# Side-chain swaps in a minibinder against a HicB family protein

The target is a HicB family protein from Selenomonadaceae.

Target sequence: MTTKLMYPAVFHSEINGGYSVDFPDLLGCVTEGDTLSEAIDMAEDALGIYLYSLKKDRETYPEPSNPTDIKAEGRFFVVLIEYDEMAYVRMK

Starting binder sequence: SKSGKIYVFYDPENEDAKEFLKELGITEKEDQKESKKAFEKASGRKAVVFRMDENVTIADLLR

Predicted complex (target, then binder):
């Protein structure tokens, strides 16, 4: 029925004005952007690529952490990044 | 591929994180409406903003 999933992504401010992004639940799923808008777009792309690769390899998706349980330090906030499997497959 | 809104969570007990929000136009005394407007302006997305000390889960938001 629903094909939408969400994973928390931790956004940190870079000293020079950009953002670095990592997904606590997805090993190696990282990206960055020069603006918040770009960083969110890049995070959506990174998540899509990561999960689609797992699906193609017939692996299960890791369980997403709840954003309120994320432990991080410094200049950060958490954004829930959405993945719509059916929409992503159609783009391919 | 396009999502409607984003959900943003910030840590009200973290001074560095609050300073970060101030750069986006959010003060420590701003309510959720002001935080929403700041994130929407910075991100270009419709946003819902929560504090990390709220009892909100992904399951709540997927309903």
């Amino acid at each position: 029925m629903t094909t939408k999933l969400m994973y928390p992504a931790v956004f940190h401010s870079e000293i020079n004005g950009g953002y670095s992004v990592d997904f606590p639940d997805l090993l190696g799923c990282v990206t960055e952007g020069d603006t918040l808008s770009e960083a969110i777009d890049m995070a959506e792309d990174a998540l899509g690529i990561y999960l689609y690769s797992l699906k193609k390899d017939r692996e299960t998706y890791p369980e997403p952490s709840n954003p309120t349980d994320i432990k991080a330090e410094g200049r950060f906030f958490v954004v829930l990044i959405e993945y719509d499997e059916m929409a992503y497959v159609r783009m391919k | 591929s396009k999502s409607g809104k984003i959900y943003v969570f910030y840590d009200p007990e973290n001074e560095d994180a609050k300073e970060f929000l101030k750069e986006l136009g959010i003060t420590e005394k701003e309510d959720q409406k002001e935080s929403k407007k700041a994130f929407e302006k910075a991100s270009g997305r419709k946003a819902v903003v929560f504090r990390m000390d709220e009892n909100v889960t992904i399951a709540d938001l997927l309903r």

All structures and binding outcomes here are predicted by computation rather than measured in a laboratory.

1. This round swaps binder Phe9 to Arg and Ala17 to Glu. Phe9, on the first strand, rests against target Pro67, Thr68 and Leu80 and shares a backbone hydrogen bond with Val78. Ala17, in the first helix, grazes target Gly74, Arg75 and Phe76. Is predicted binding preserved? Result: No, it is greatly reduced, and the starting sequence remains the working design. Arg9 keeps the backbone bond and meets target Pro67, Phe76 and Val78, but leaves Thr68 and Leu80. Glu17 only brushes target Phe76. A charge probably suits this largely nonpolar patch poorly, though either swap could contribute.

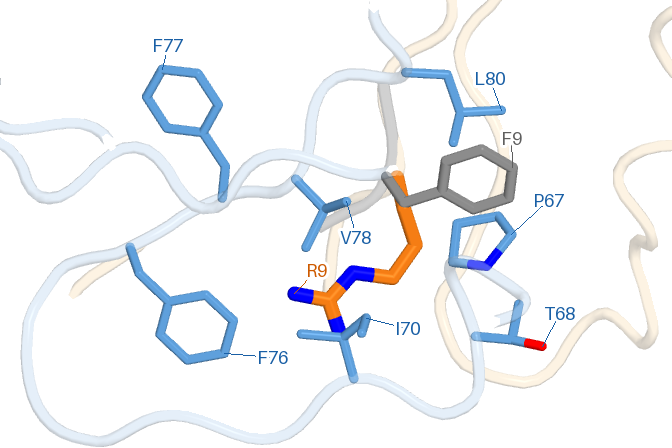
Binder Phe9 to Arg, with the old side chain gray, the new one orange, and target residues including Pro67, Val78 and Leu80 blue. Only one of the repeated predictions is pictured each time, with dashes for its possible hydrogen bonds; the text counts only contacts that most of the models share.

2. Binder Glu54, a loop residue that skims target Thr68, becomes Asn. Is this a predicted upgrade or downgrade? Result: Neither; it is a sideways move, and Glu54 stays. Asn54 has the same marginal contact, suggesting that the negative charge contributes little here.

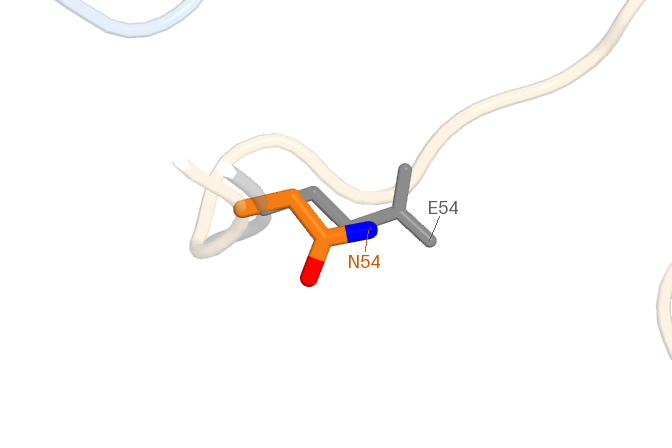
Binder Glu54 to Asn, with no target residue near enough to draw.

3. The binder takes Glu54 to Ser and Val56 to Thr, at loop positions that only brush target Thr68. If built, would this variant be expected to beat the working design? Result: Probably not; they would be even, and neither swap is kept. Both new residues remain at the fringe of target Thr68, where small polar side chains seem tolerated.

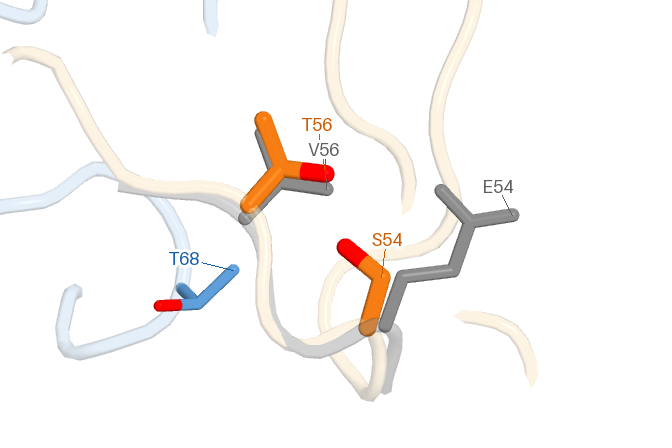
Binder Glu54 to Ser and Val56 to Thr, beside target Thr68.

4. Binder Ile58 becomes Arg. From the third helix, Ile58 nestles against target Met6, Pro64, Pro67 and Leu80, while its backbone hydrogen-bonds to Asn66. What is the modelled consequence? Result: Reduced binding, so Ile58 stays. Arg58 retains target Met6, Pro64 and the Asn66 bond but loses Pro67 and Leu80. A branched hydrocarbon probably fits this hydrophobic surface better than a long, charged side chain.

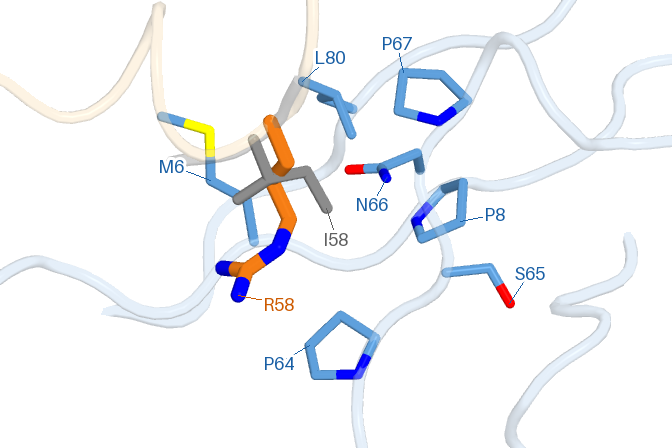
Binder Ile58 to Arg, among target Met6, Pro64, Asn66, Pro67 and Leu80.

5. Binder Ile6, on the first strand against target Val79, becomes Val. In which direction, if any, does predicted binding move? Result: There is no clear change, and Ile6 stays. Val6 still reaches target Val79. Both residues are branched, hydrophobic and well suited to strands, which may be why one less carbon matters little.

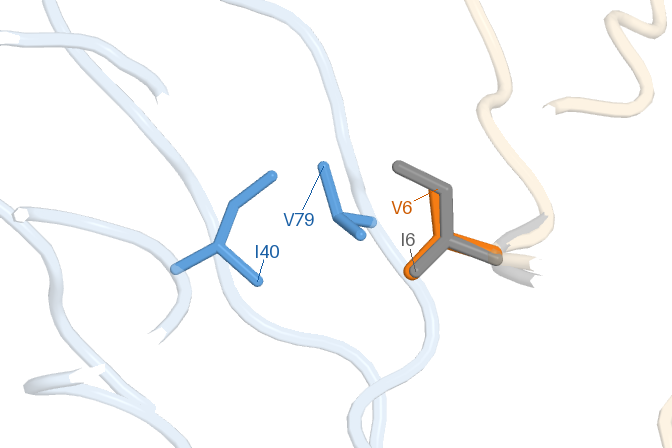
Binder Ile6 to Val, near target Ile40 and Val79.

6. Binder Phe9, whose ring lies against target Pro67, Thr68 and Leu80, becomes Thr. Is the swap predicted to be affinity-enhancing, affinity-reducing or neutral? Result: Neutral, and it is not adopted. Thr9 contacts target Pro67 and Val78 and preserves the backbone bond to Val78. The ring appears dispensable, perhaps because threonine favors the strand shape that this pairing needs.

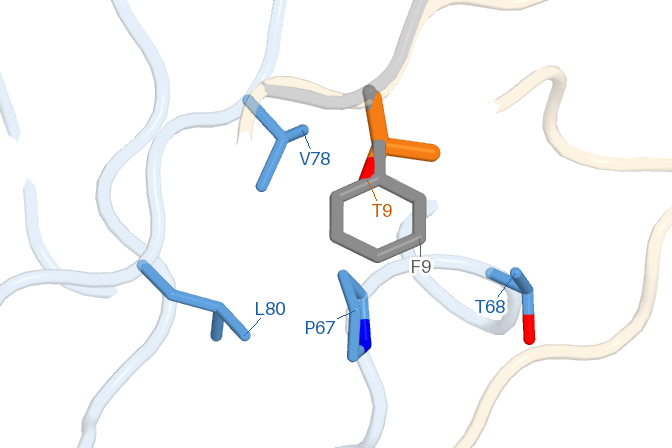
Binder Phe9 to Thr, facing target Pro67, Thr68, Val78 and Leu80.

7. Binder Phe20 becomes Glu. Its ring extends from the first helix to target Ser13, Tyr19, Arg75, Phe76 and Phe77. Is computed binding preserved? Result: Yes, essentially, and the working design is unchanged. Glu20 hydrogen-bonds to target Tyr19 and still lies against Arg75 and Phe77. This site mixes polar and aromatic groups, so the new bond may offset the lost packing.

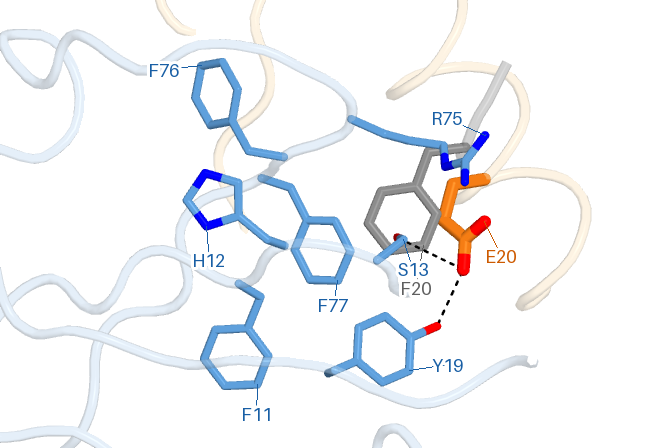
Binder Phe20 to Glu, near target Ser13, Tyr19, Arg75 and Phe77.

8. This round swaps binder Arg45 to Lys and Leu61 to Tyr. Arg45, in a loop, forms salt bridges with target Asp41 and Glu44. Leu61, in the third helix, grazes target Met6 and Leu80. Is an upgrade or a downgrade predicted? Result: A downgrade, and both swaps are dropped. Lys45 rests on target Ile40 without the salt bridges, and Tyr61 meets target Leu80. Binder Thr57 and Ile58 also lose their hold on target Asn66. Arginine's broad charged group may bridge the acids better, but the bulky tyrosine could equally be unsettling its neighbors.

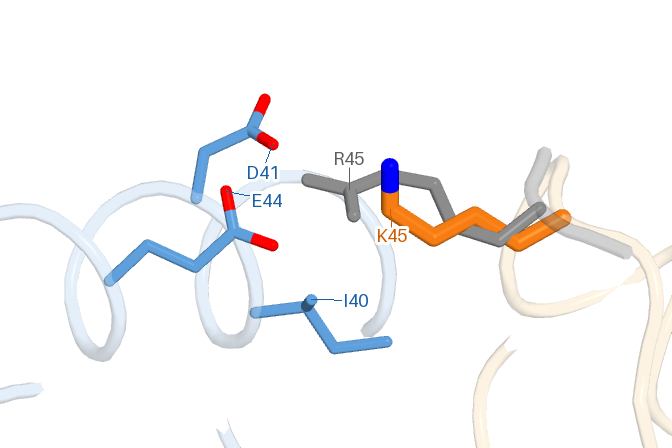
Binder Arg45 to Lys, beside target Ile40, Asp41 and Glu44.

9. Binder Phe9, which contacts target Pro67, Thr68 and Leu80 and pairs with the Val78 backbone, becomes Lys. Would this variant be expected to outbind the working design? Result: Probably not; it would fall far short, so Phe9 stays. The modelling finds no reliable bound arrangement, leaving no new contacts to interpret. Given the results with Arg and Thr, the likely problem is placing a long, positively charged side chain on a nonpolar patch.

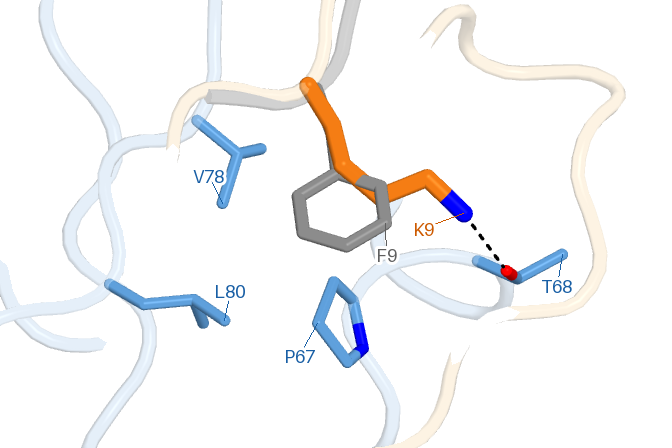
Binder Phe9 to Lys, shown with target Pro67, Thr68, Val78 and Leu80.

10. The binder takes Ser1 to Lys and Ala17 to Met. Ser1, at the chain's tip, has no lasting target contact, and Ala17 skims target Gly74, Arg75 and Phe76. What is the computed consequence? Result: Essentially unaltered binding, and neither swap is kept. Lys1 remains free, while Met17 reaches target Phe77. Binder Phe20 and Met52 lose target Phe76 and Ile70 respectively, so gains and losses may cancel.

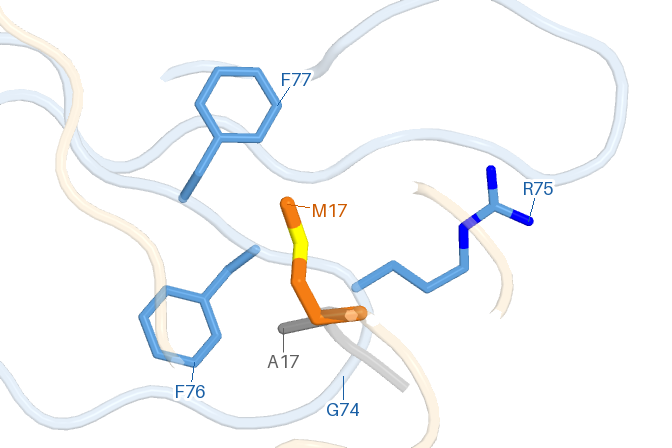
Binder Ala17 to Met, alongside target Gly74, Arg75, Phe76 and Phe77.

11. This round swaps binder Lys5 to Glu and Phe39 to Asp. Lys5, in a loop, brushes target Glu82. Phe39, in the second helix, presses on target Leu36 and Phe77. Which way, if any, does modelled binding shift? Result: It holds about level, and the working design stands. Neither new residue keeps a steady target contact, and binder Ile6 and Ser43 lose some packing too. The contacts do not explain why this costs so little.

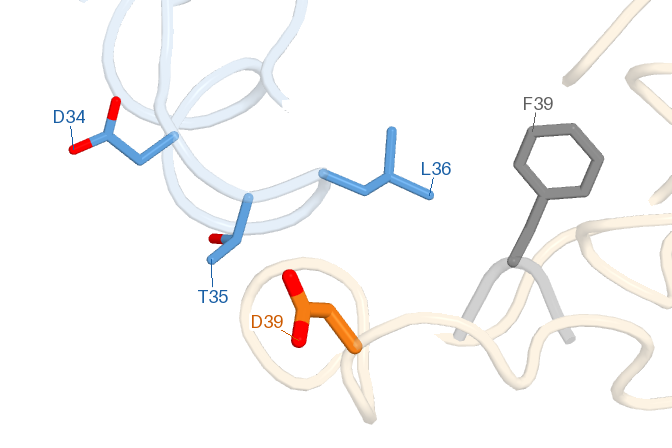
Binder Phe39 to Asp, with the old binder overlaid on the new pose, near target Asp34, Thr35 and Leu36.

12. Binder Phe20, set against target Ser13, Tyr19, Arg75, Phe76 and Phe77, becomes Tyr. Is the predicted effect affinity-enhancing, affinity-reducing or neutral? Result: Affinity-enhancing, and Tyr20 enters the working design. It keeps those contacts except target Phe76 and adds a hydrogen bond to target Tyr19. Glu20 also bonds there without a gain, so the benefit may come from combining a ring with a polar tip.

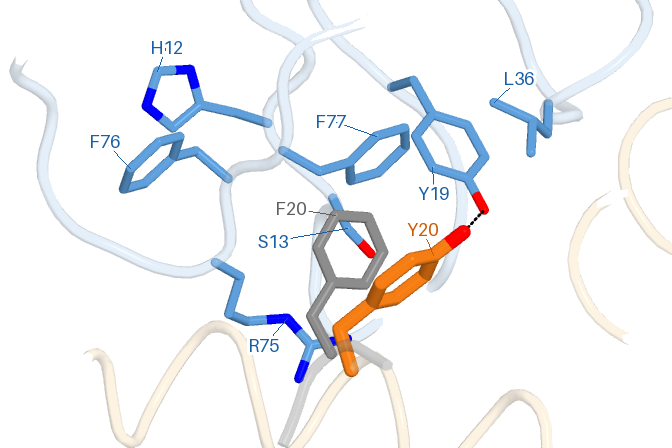
Binder Phe20 to Tyr, among target Ser13, Tyr19, Arg75 and Phe77.

13. The binder takes Met52 to Glu and Leu61 to Ile. In the working design, loop residue Met52 lies on target Thr68, Ile70 and Phe76, while Leu61 grazes target Met6 and Leu80. Is predicted binding preserved? Result: No, it is reduced, and both swaps are discarded. Glu52 only skims target Thr68 and Ile70, whereas Ile61 settles against target Met6. Losing methionine's nonpolar packing is a plausible cause, although neither swap is tested alone.

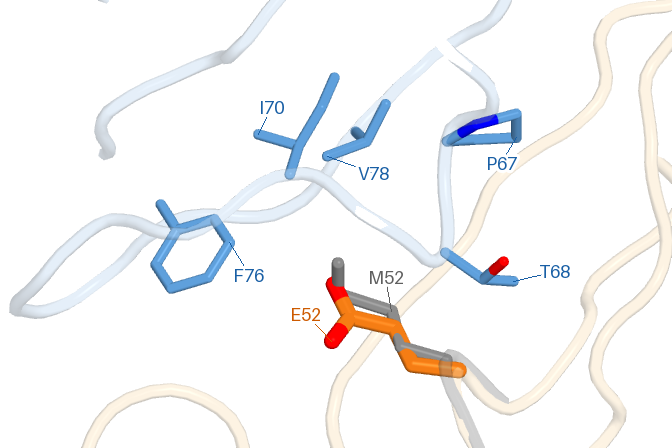
Binder Met52 to Glu, near target Thr68, Ile70, Phe76 and Val78.

14. This round swaps binder Ala17 to Leu and Asp31 to Tyr. Ala17 lightly touches target Gly74, Arg75 and Phe76. Asp31, in the second helix, has no stable target contact. Is the variant a computed upgrade or downgrade? Result: An upgrade, and both swaps join the working design. Leu17 merely brushes target Arg75, and Tyr31 stays off the interface. Elsewhere, binder Phe39 gains target Ile40 and Val79, and the backbone of binder Ala42 hydrogen-bonds to target Ser37, while binder Tyr20 loses its bond to target Tyr19. The effect may be indirect, through a shift in how the helices sit, and cannot be assigned to either swap.

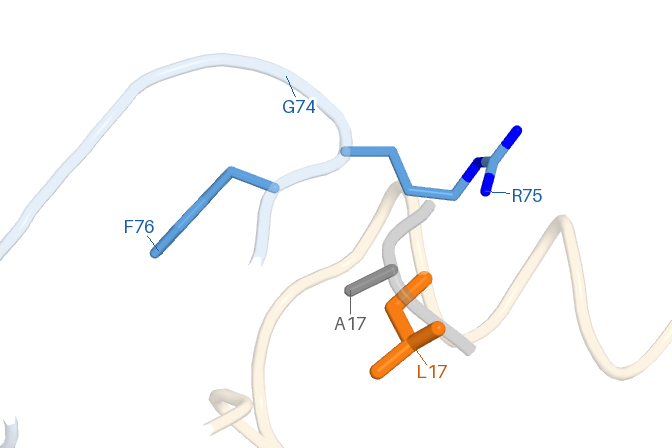
Binder Ala17 to Leu, beside target Gly74, Arg75 and Phe76.

15. Binder Ser3, in the opening loop with no persistent target contact, becomes Val. If built, would the variant be expected to beat the working design? Result: Probably not; they would be about even, so Ser3 stays. Val3 also finds no steady partner, which probably leaves its hydrophobic surface unused.

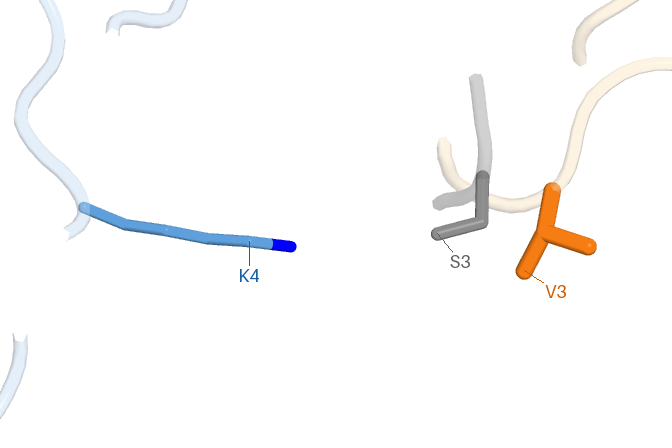
Binder Ser3 to Val, shown with target Lys4.

16. The binder takes Phe9 to Leu and Val56 to Arg. Phe9 sits against target Pro67, Thr68 and Leu80, and Val56 grazes target Thr68. What is the predicted consequence? Result: Reduced binding, and neither swap is kept. Leu9 contacts target Pro67, Val78 and Leu80 with its backbone bond intact, while Arg56 makes no lasting contact. Binder Thr57 loses target Asn66, and binder Ile58 loses target Met6 and Pro64. That loosening may explain the decline, and either swap could cause it.

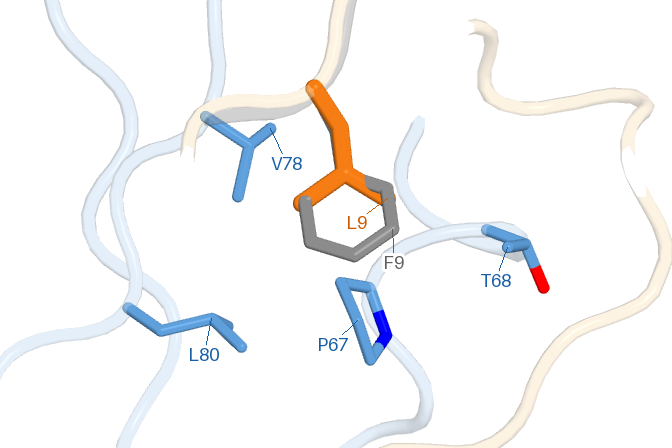
Binder Phe9 to Leu, facing target Pro67, Thr68, Val78 and Leu80.

17. Binder Leu62, in the third helix against target Met6, becomes Ala. In which direction, if any, does computed binding move? Result: There is no clear change, and Leu62 stays. Ala62 instead touches target Lys4 and shares a backbone hydrogen bond with it, which may compensate for the lost packing.

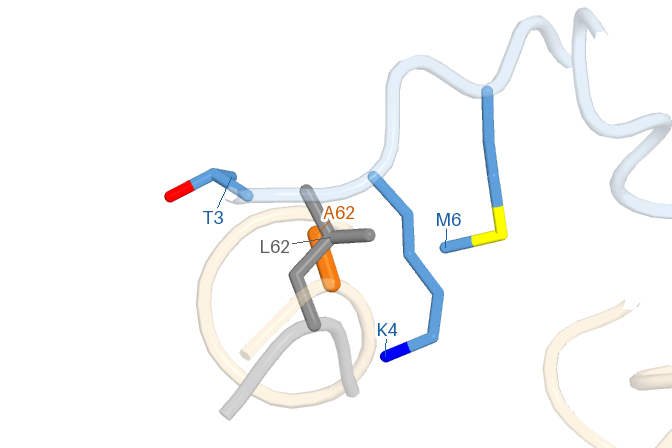
Binder Leu62 to Ala, near target Thr3, Lys4 and Met6.

The best design overall carries Ala17 to Leu, Phe20 to Tyr and Asp31 to Tyr, and is predicted to bind far better than the starting binder.

Final binder sequence: SKSGKIYVFYDPENEDLKEYLKELGITEKEYQKESKKAFEKASGRKAVVFRMDENVTIADLLR

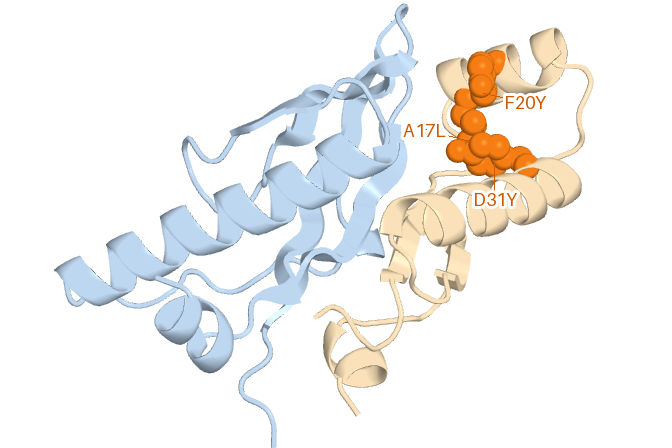
The final complex, with the target pale blue, the binder pale orange and the side chains that differ from the start as orange spheres.

The predictions favor a binder whose first strand pairs with the target's, binder Tyr7 with target Leu80 and binder Phe9 with target Val78, flanked by nonpolar packing. Binder position 9 accepts Phe or Thr, and position 6 accepts Ile or Val. Binder Ile58 suits the hydrophobic surface of target Met6, Pro64, Pro67 and Leu80. Evidence from paired swaps also favors keeping binder Met52 against target Phe76 and binder Arg45 near target Glu44.

At binder position 20, Tyr does best of the residues tried, although in the final model it rests only on target Arg75, so its earlier hydrogen bond seems unnecessary. Binder Leu17 and Tyr31 are favored as a pair despite little direct contact. Binder Phe39 ends up against target Leu36, Ile40, Phe77 and Val79, though an earlier design tolerates its loss. The predictions argue mainly against long, positively charged side chains at binder positions 9 and 58 and, less certainly, against an acid at position 52.